Biochemist: The target is a bacterial four helix bundle protein: MSTFNDYRNLEVWQRAMGIAKEIYCLTKSFPPSELYGLTSQMRRATVSIPANIAEGWGRRYTAEFIRFLRQANGSRTELETHLLLSAKIGLSKQERIQPLLTELHILGKRLLRLERTLKQKKNS

The starting nanobody, numbered sequentially, is: QVQLQESGGGLVQAGGSLRLSCAVSGIIEDIDAMYWYRQAPGKQRELVAIITEFGFIHYADSAKGRFTISRDNTKNTVYLQMDNLKPEDTAVYYCNADNGSSSYWGQGTQVTVSS

A model of the two together, with the target as the first chain:
Amino acid sequence: MSTFNDYRNLEVWQRAMGIAKEIYCLTKSFPPSELYGLTSQMRRATVSIPANIAEGWGRRYTAEFIRFLRQANGSRTELETHLLLSAKIGLSKQERIQPLLTELHILGKRLLRLERTLKQKKNS
Amino acid sequence: QVQLQESGGGLVQAGGSLRLSCAVSGIIEDIDAMYWYRQAPGKQRELVAIITEFGFIHYADSAKGRFTISRDNTKNTVYLQMDNLKPEDTAVYYCNADNGSSSYWGQGTQVTVSS
Repeated sequence: MSTFNDYRNLEVWQRAMGIAKEIYCLTKSFPPSELYGLTSQMRRATVSIPANIAEGWGRRYTAEFIRFLRQANGSRTELETHLLLSAKIGLSKQERIQPLLTELHILGKRLLRLERTLKQKKNS
Repeated sequence: QVQLQESGGGLVQAGGSLRLSCAVSGIIEDIDAMYWYRQAPGKQRELVAIITEFGFIHYADSAKGRFTISRDNTKNTVYLQMDNLKPEDTAVYYCNADNGSSSYWGQGTQVTVSS
């Protein structure tokens, strides 16, 4: 019974949720002209990261979990691209996005570590 | 009106420490990041550290390992702990609050590090 909520204890899920909160905070200040532009794109990408982690965890097979972790990592790099673009075109200050870029990098390393751990279990 | 008040600057010997404070008053609900910048005579203002609304932190290379940015429980005061100070840290230090639309600056506090 208590194991049904194990994905919420995953460090990668917790980090992804923290990043999502920061993205909503950052994009709150974007002009209304971006509502269906980068605001929408960034919010969709950041929500996809923890959603894919949770969905993968909920699957029966380890290979499915690994596939969803890779999808989460794809959304992570998409979000990183949007952040860099937002600064390049003047929607964000470069200094403002730096903490988020750092956390996305850490998240990427942790997603890779989890995948490696799962592959070791699958092979044993 | 948002007002920023820096304090804690002064004269210190090389290797010493100072703690800067930045008190924020006024409308604070929309501030999503707090920054420390510094400007030495004849140089451009440069980032020292940033702390975001939810606690993400970044340091400039010159500050890493020596400076620590933090916030009290109210999020209305931001600190910069500066350890192992060097003469090249001599500058006016500015606190900055930003909500994406508006940027608010303190008047600055002088930090002087003698050798």

Structural biologist: All structures and binding outcomes here come from computation, not measurement.

Biochemist: What does E29S do in the binder's CDR1?

Structural biologist: Glu29 has no lasting target contact, and the edit is predicted to be harmless. Serine makes none either. The starting design remains our template, the best so far.

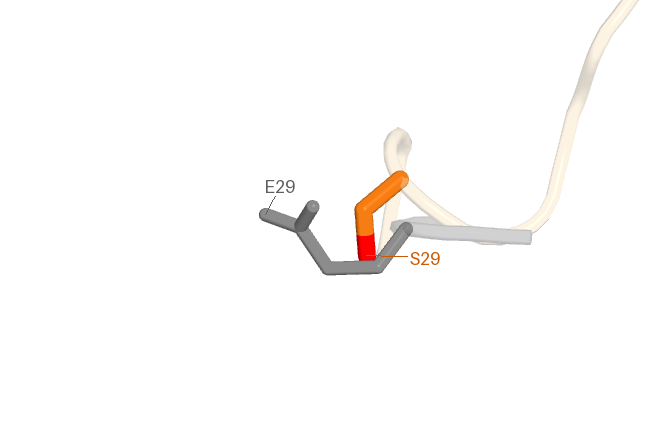
E29S, with no target residue near enough to draw; close-ups show old side chains gray, new ones orange and target residues blue. Here and below, any dashes link polar atoms that lie close in one sampled model; the text goes by what most predictions agree on, which may be fewer bonds.

Biochemist: And I50E, in CDR2?

Structural biologist: Ile50 rests against the target's Arg96 and Pro99. The design is far less likely to bind, by the model, and finds no reliable pose. Burying a charge against proline is probably costly.

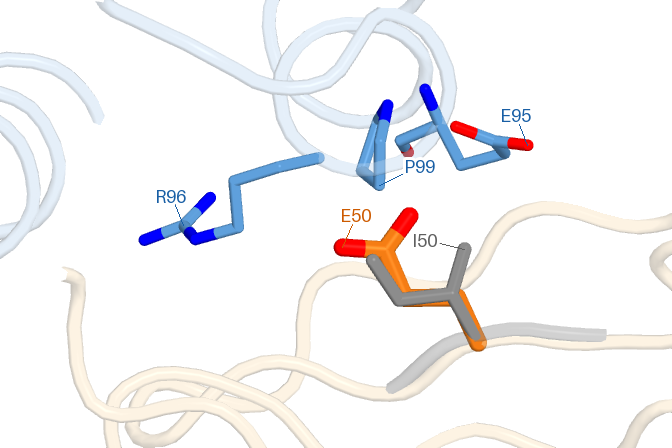
I50E, overlaid on the template's pose, with target Glu95, Arg96 and Pro99.

Biochemist: What about S101R, in CDR3?

Structural biologist: Ser101 only grazes the target's Ser29. The modelled interaction gets stronger. Arginine hydrogen-bonds to that residue's backbone, probably thanks to its longer reach. This becomes the template.

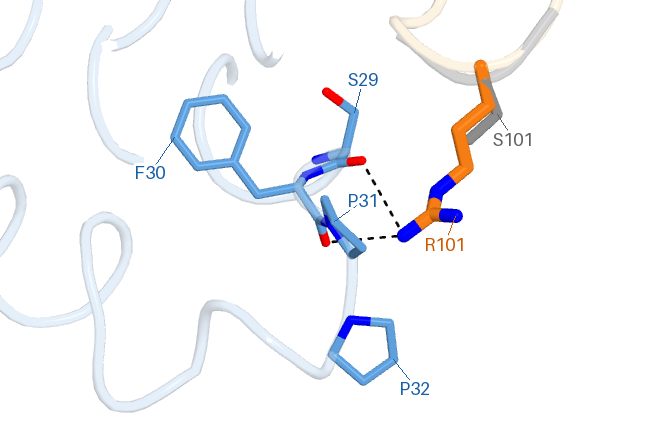
S101R with target Ser29, Phe30, Pro31 and Pro32.

Biochemist: How does Y35I fare?

Structural biologist: Tyr35, in CDR1, lies against the target's Lys93 and Glu95. The design is predicted to bind worse. Isoleucine seems too short to reach them, and the binder's Asp32 loses its salt bridge to target Arg96.

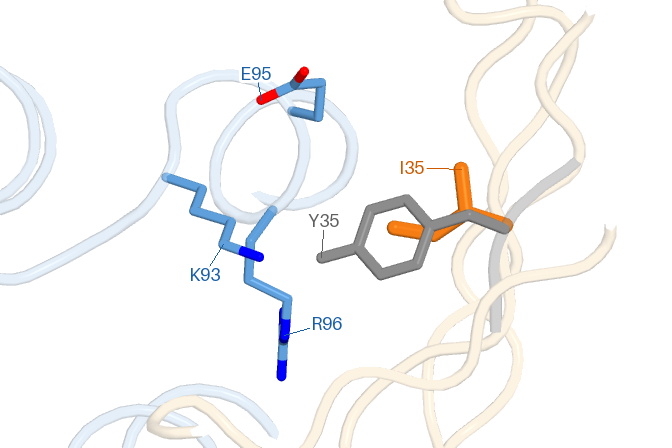
Y35I with target Lys93, Glu95 and Arg96.

Biochemist: And D32F/E53K/D98Q together?

Structural biologist: Asp32 and Glu53 touch the target's Cys25, while Asp32 and Asp98 form salt bridges with its Arg96 and Lys93, respectively. The combination is predicted to destabilize the complex greatly, leaving no dependable pose. Removing both bridging acids may explain it, though no edit is isolated.

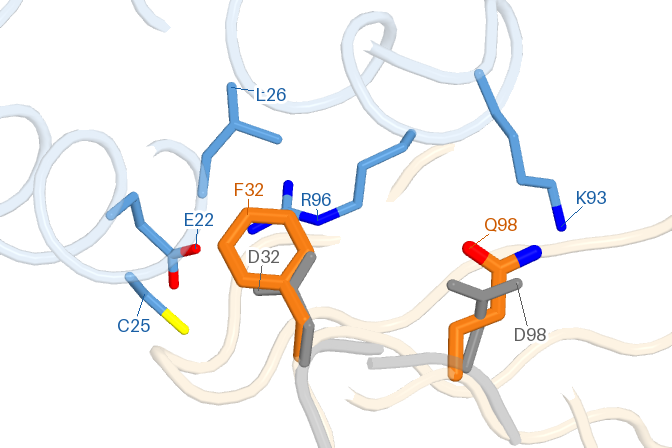
D32F and D98Q, overlaid on the template's pose, with target Glu22, Cys25, Leu26, Lys93 and Arg96.

Biochemist: What happens with H58M?

Structural biologist: His58, in CDR2, sits against the target's Gln98 and Pro99. Predicted binding is much worse, and the pose becomes uncertain. Perhaps a flexible chain cannot replace a flat ring against proline.

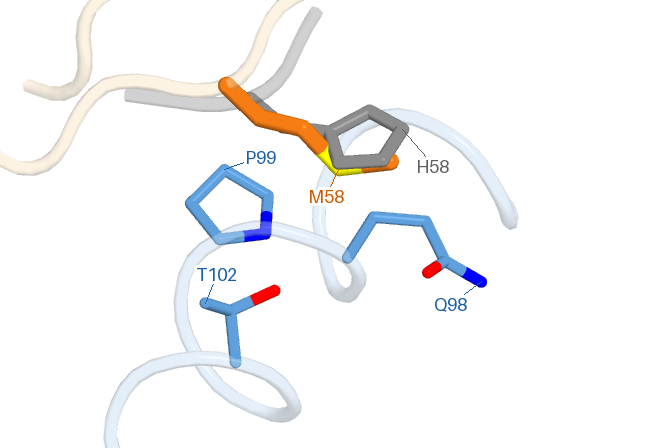
H58M with target Gln98, Pro99 and Thr102.

Biochemist: What about E53R?

Structural biologist: Glu53, in CDR2, leans on the target's Cys25. The edit is predicted to be helpful, and the template adopts it. Arginine keeps that contact, so packing alone doesn't explain the gain. A long, positive side chain may better suit the target's nearby Glu22.

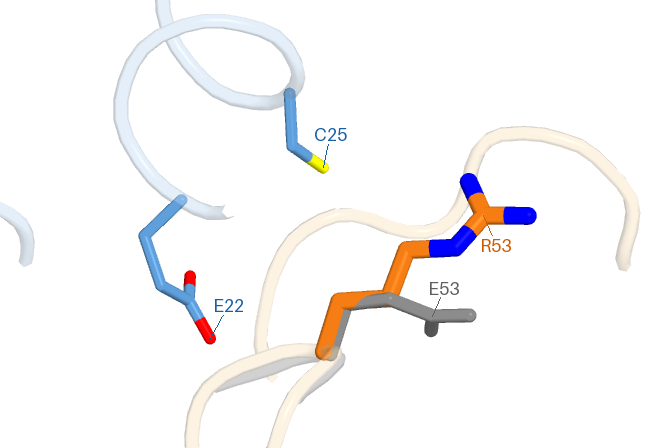
E53R with target Glu22 and Cys25.

Biochemist: And F56W, in the same loop?

Structural biologist: Phe56 covers the target's Gly18, Ile19, Glu22, Leu100 and Glu103. The modelled interaction gets much weaker. Tryptophan touches all these plus Pro99, so the contacts give no explanation. It may be too bulky to settle between the helices.

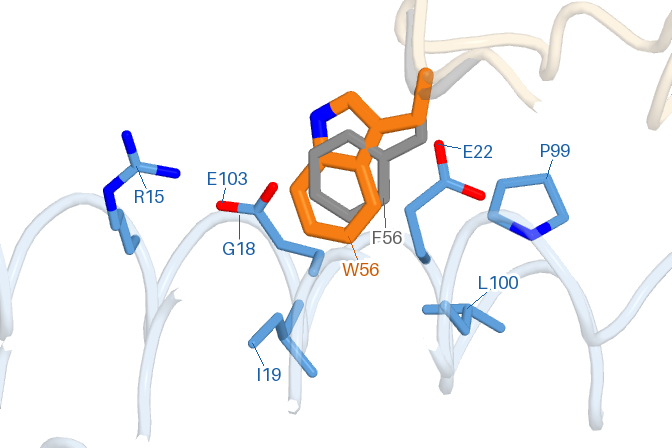
F56W with target Arg15, Gly18, Ile19, Glu22, Pro99, Leu100 and Glu103.

Biochemist: What does N99L do?

Structural biologist: Asn99, in CDR3, just brushes the target's Ser29. The design is predicted to bind about equally well. Leucine makes no lasting contact. The binder's Tyr37 gains a hydrogen bond to target Glu95 while its Asp32 lets go of Arg96, perhaps an even trade. The template stays.

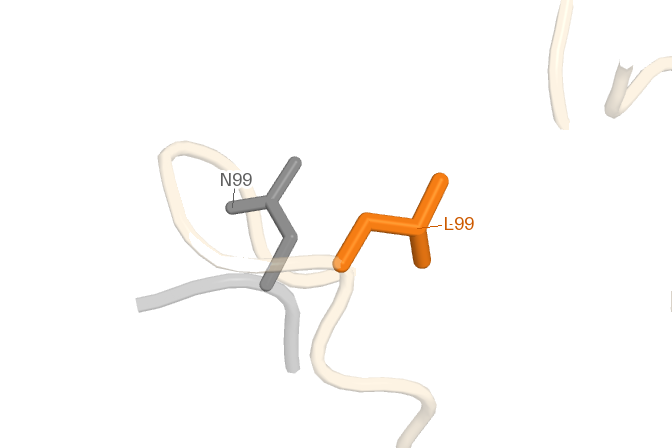
N99L, with no target residue close enough to draw.

Biochemist: And D30S/R53N/N99L?

Structural biologist: Asp30 forms a salt bridge with the target's Lys28, Arg53 touches its Cys25, and Asn99 skims its Ser29. This design is less likely to bind, by the model. Ser30 and Leu99 lack steady contacts, Asn53 only grazes target Glu22, and the binder's Asp98 loses its bridge to Lys93. Since N99L alone changes little, the other edits are the likelier causes.

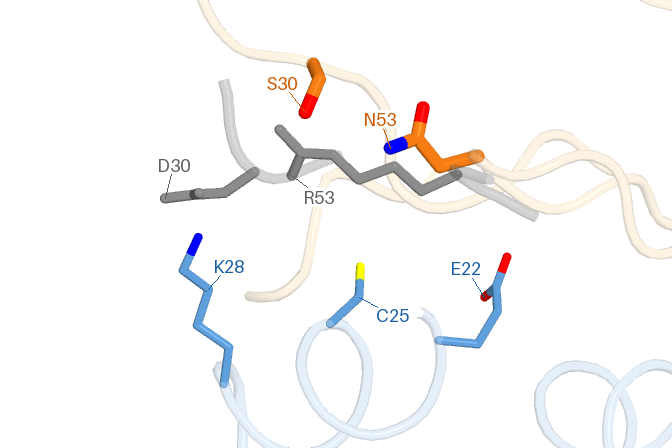
R53N and D30S with target Glu22, Cys25 and Lys28.

Biochemist: How about F54I?

Structural biologist: Phe54, in CDR2, lies across the target's Lys21, Glu22 and Cys25, with a backbone hydrogen bond to Glu22. The edit is predicted to be harmful. Isoleucine adds Gly18 but loses that bond and Cys25, which the binder's Asp32 and Arg53 also leave. The ring may seat the loop against this helix.

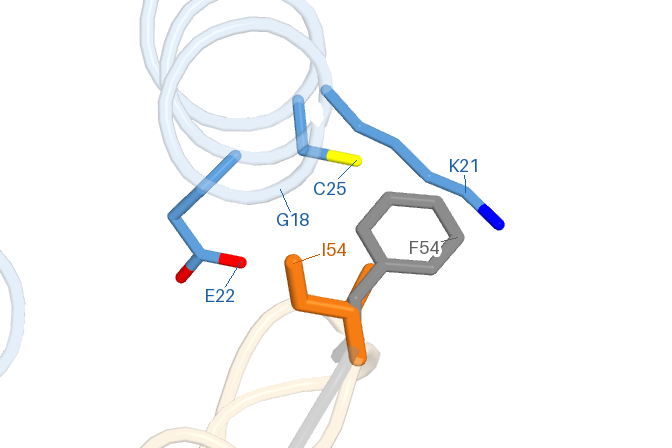
F54I with target Gly18, Lys21, Glu22 and Cys25.

Biochemist: What about Y35M/F54L/F56M?

Structural biologist: These rings cover the target's Lys93 and Glu95, its Lys21 to Cys25 stretch, and its patch around Ile19 and Leu100, respectively. The modelled interaction weakens. Met35 hardly reaches Glu95, Leu54 loses Cys25 and the backbone bond, and Met56 keeps most contacts. That suggests positions 35 and 54, without separating them.

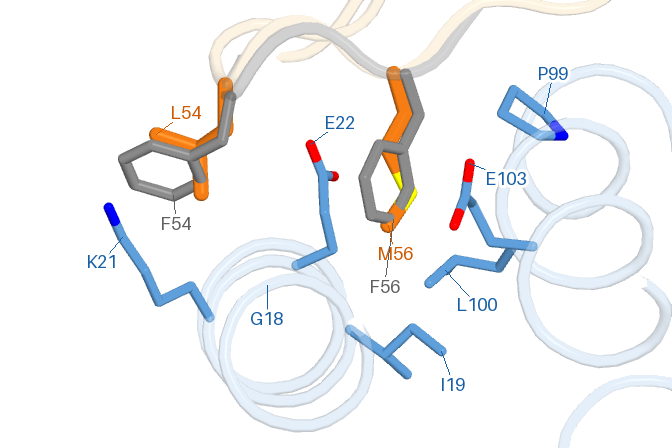
F56M and F54L with target Gly18, Ile19, Lys21, Glu22, Pro99, Leu100 and Glu103.

Biochemist: And F54M alone?

Structural biologist: Again Phe54 starts against the target's Lys21, Glu22 and Cys25. The design is predicted to bind worse. Methionine, like isoleucine, gives up Cys25 and the backbone bond, suggesting that ring shape matters beyond hydrophobicity.

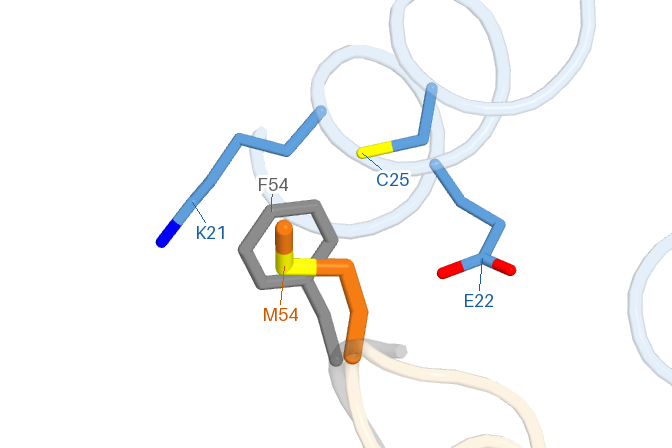
F54M with target Lys21, Glu22 and Cys25.

Biochemist: What does R53S do?

Structural biologist: Arg53 rests on the target's Cys25. The edit is predicted to destabilize the complex severely. Serine has no lasting contact. Merely avoiding a negative charge here seems insufficient, and length probably matters too.

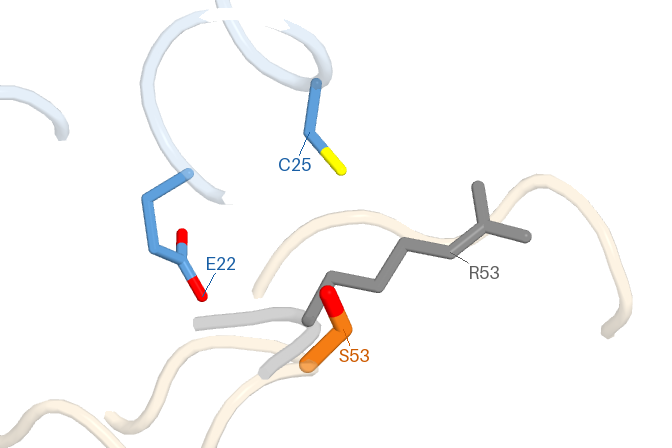
R53S with target Glu22 and Cys25.

Biochemist: And E29S/A33Y/D98E?

Structural biologist: Glu29 has no steady partner, Ala33 grazes the target's Arg96, and Asp98 pairs with its Lys93. The design is more likely to bind, by the model, and becomes the template. Ser29 stays free. Tyr33 lies against Arg96 and hydrogen-bonds to the target's Leu26 backbone, while Glu98 bridges both Lys93 and Arg96. The binder's Asp32 releases Arg96, but Tyr35 hydrogen-bonds to it, and Tyr37 to Glu95. This network probably explains the gain, though neither A33Y nor D98E is isolated.

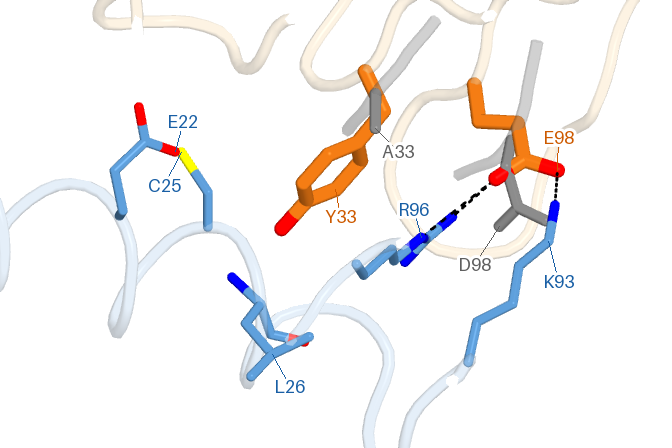
D98E and A33Y with target Glu22, Cys25, Leu26, Lys93 and Arg96.

Biochemist: What about Y33L/Y35L/G100N?

Structural biologist: Tyr33 hydrogen-bonds to the target's Leu26, while Tyr35 and the Gly100 backbone bond to its Arg96. The modelled interaction gets far weaker. Both leucines touch target Glu95, Leu33 also meets Arg96, and Asn100 touches Ser29, but those hydrogen bonds vanish. Their joint loss is the likely cost.

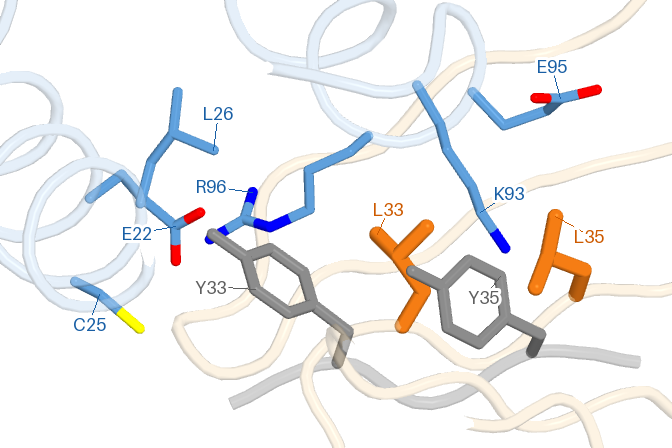
Y33L and Y35L with target Glu22, Cys25, Leu26, Lys93, Glu95 and Arg96.

Biochemist: How does F56L fare?

Structural biologist: Phe56 still spans the target's Gly18, Ile19, Glu22, Leu100 and Glu103. Predicted binding hardly changes, so the template keeps phenylalanine. Leucine trades Gly18 and Ile19 for Pro99. A moderately sized hydrophobic group apparently suffices.

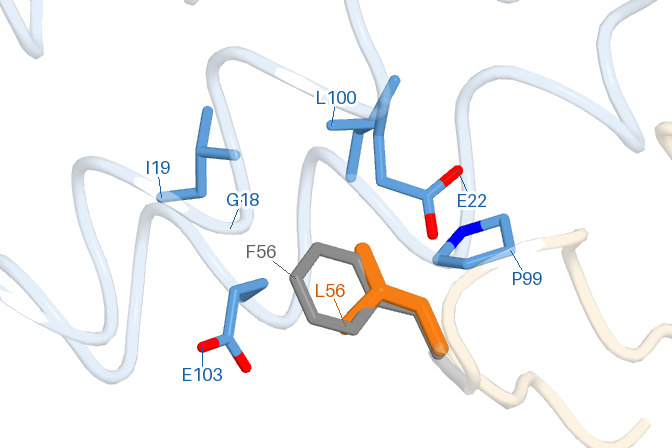
F56L with target Gly18, Ile19, Glu22, Pro99, Leu100 and Glu103.

Biochemist: And E98W?

Structural biologist: Glu98, in CDR3, forms salt bridges with the target's Lys93 and Arg96. The edit is predicted to be very harmful. Tryptophan touches target Ser29 and Arg96, but both bridges go, as does the bond from the binder's Gly100 to Arg96. Bulk seems a poor substitute for charge here.

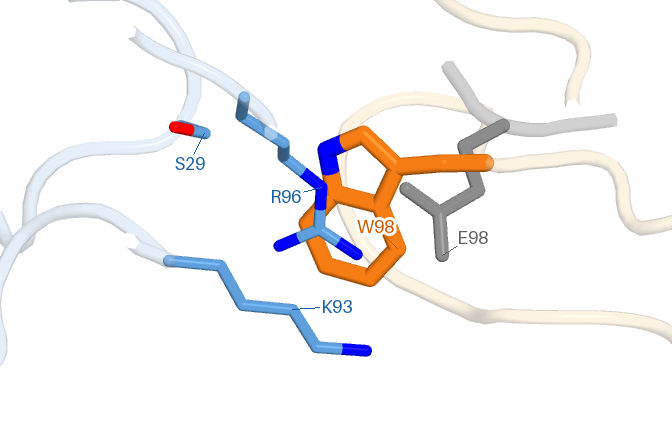
E98W with target Ser29, Lys93 and Arg96.

Biochemist: Which design is best overall?

Structural biologist: The one carrying E29S/A33Y/E53R/D98E/S101R, which has a confidently modelled interface and is predicted to bind far better than the start: QVQLQESGGGLVQAGGSLRLSCAVSGIISDIDYMYWYRQAPGKQRELVAIITRFGFIHYADSAKGRFTISRDNTKNTVYLQMDNLKPEDTAVYYCNAENGRSSYWGQGTQVTVSS

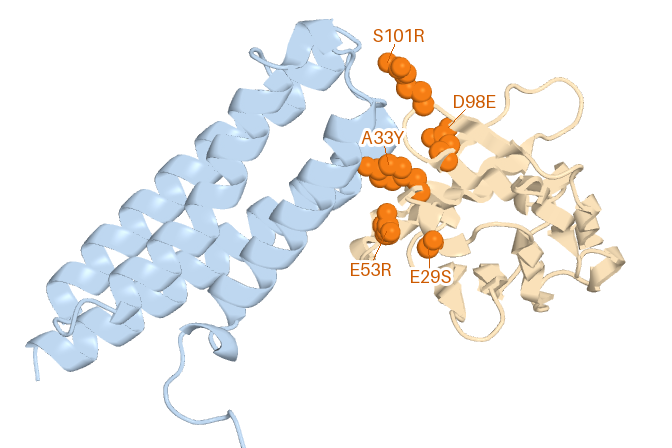
The final complex, target pale blue and binder pale orange, with side chains that differ from the start as orange spheres.

Biochemist: What does this target want from a binder?

Structural biologist: Around its Lys93, Glu95 and Arg96, the predictions favor an acid at binder position 98 and hydrogen-bonding tyrosines at 33 and 35. Against its Gln98 and Pro99, they favor keeping the binder's Ile50 and His58. Along its helix bearing Glu22 and Cys25, they favor arginine at 53, phenylalanine at 54, and phenylalanine or leucine at 56, with arginine at 101 reaching target Ser29. Binder positions 29 and 99 tolerate the edits tried. The predictions argue against an acid at 50, a short side chain at 53, tryptophan at 56 or 98, and aliphatic replacements for the rings at 35, 54 and 58.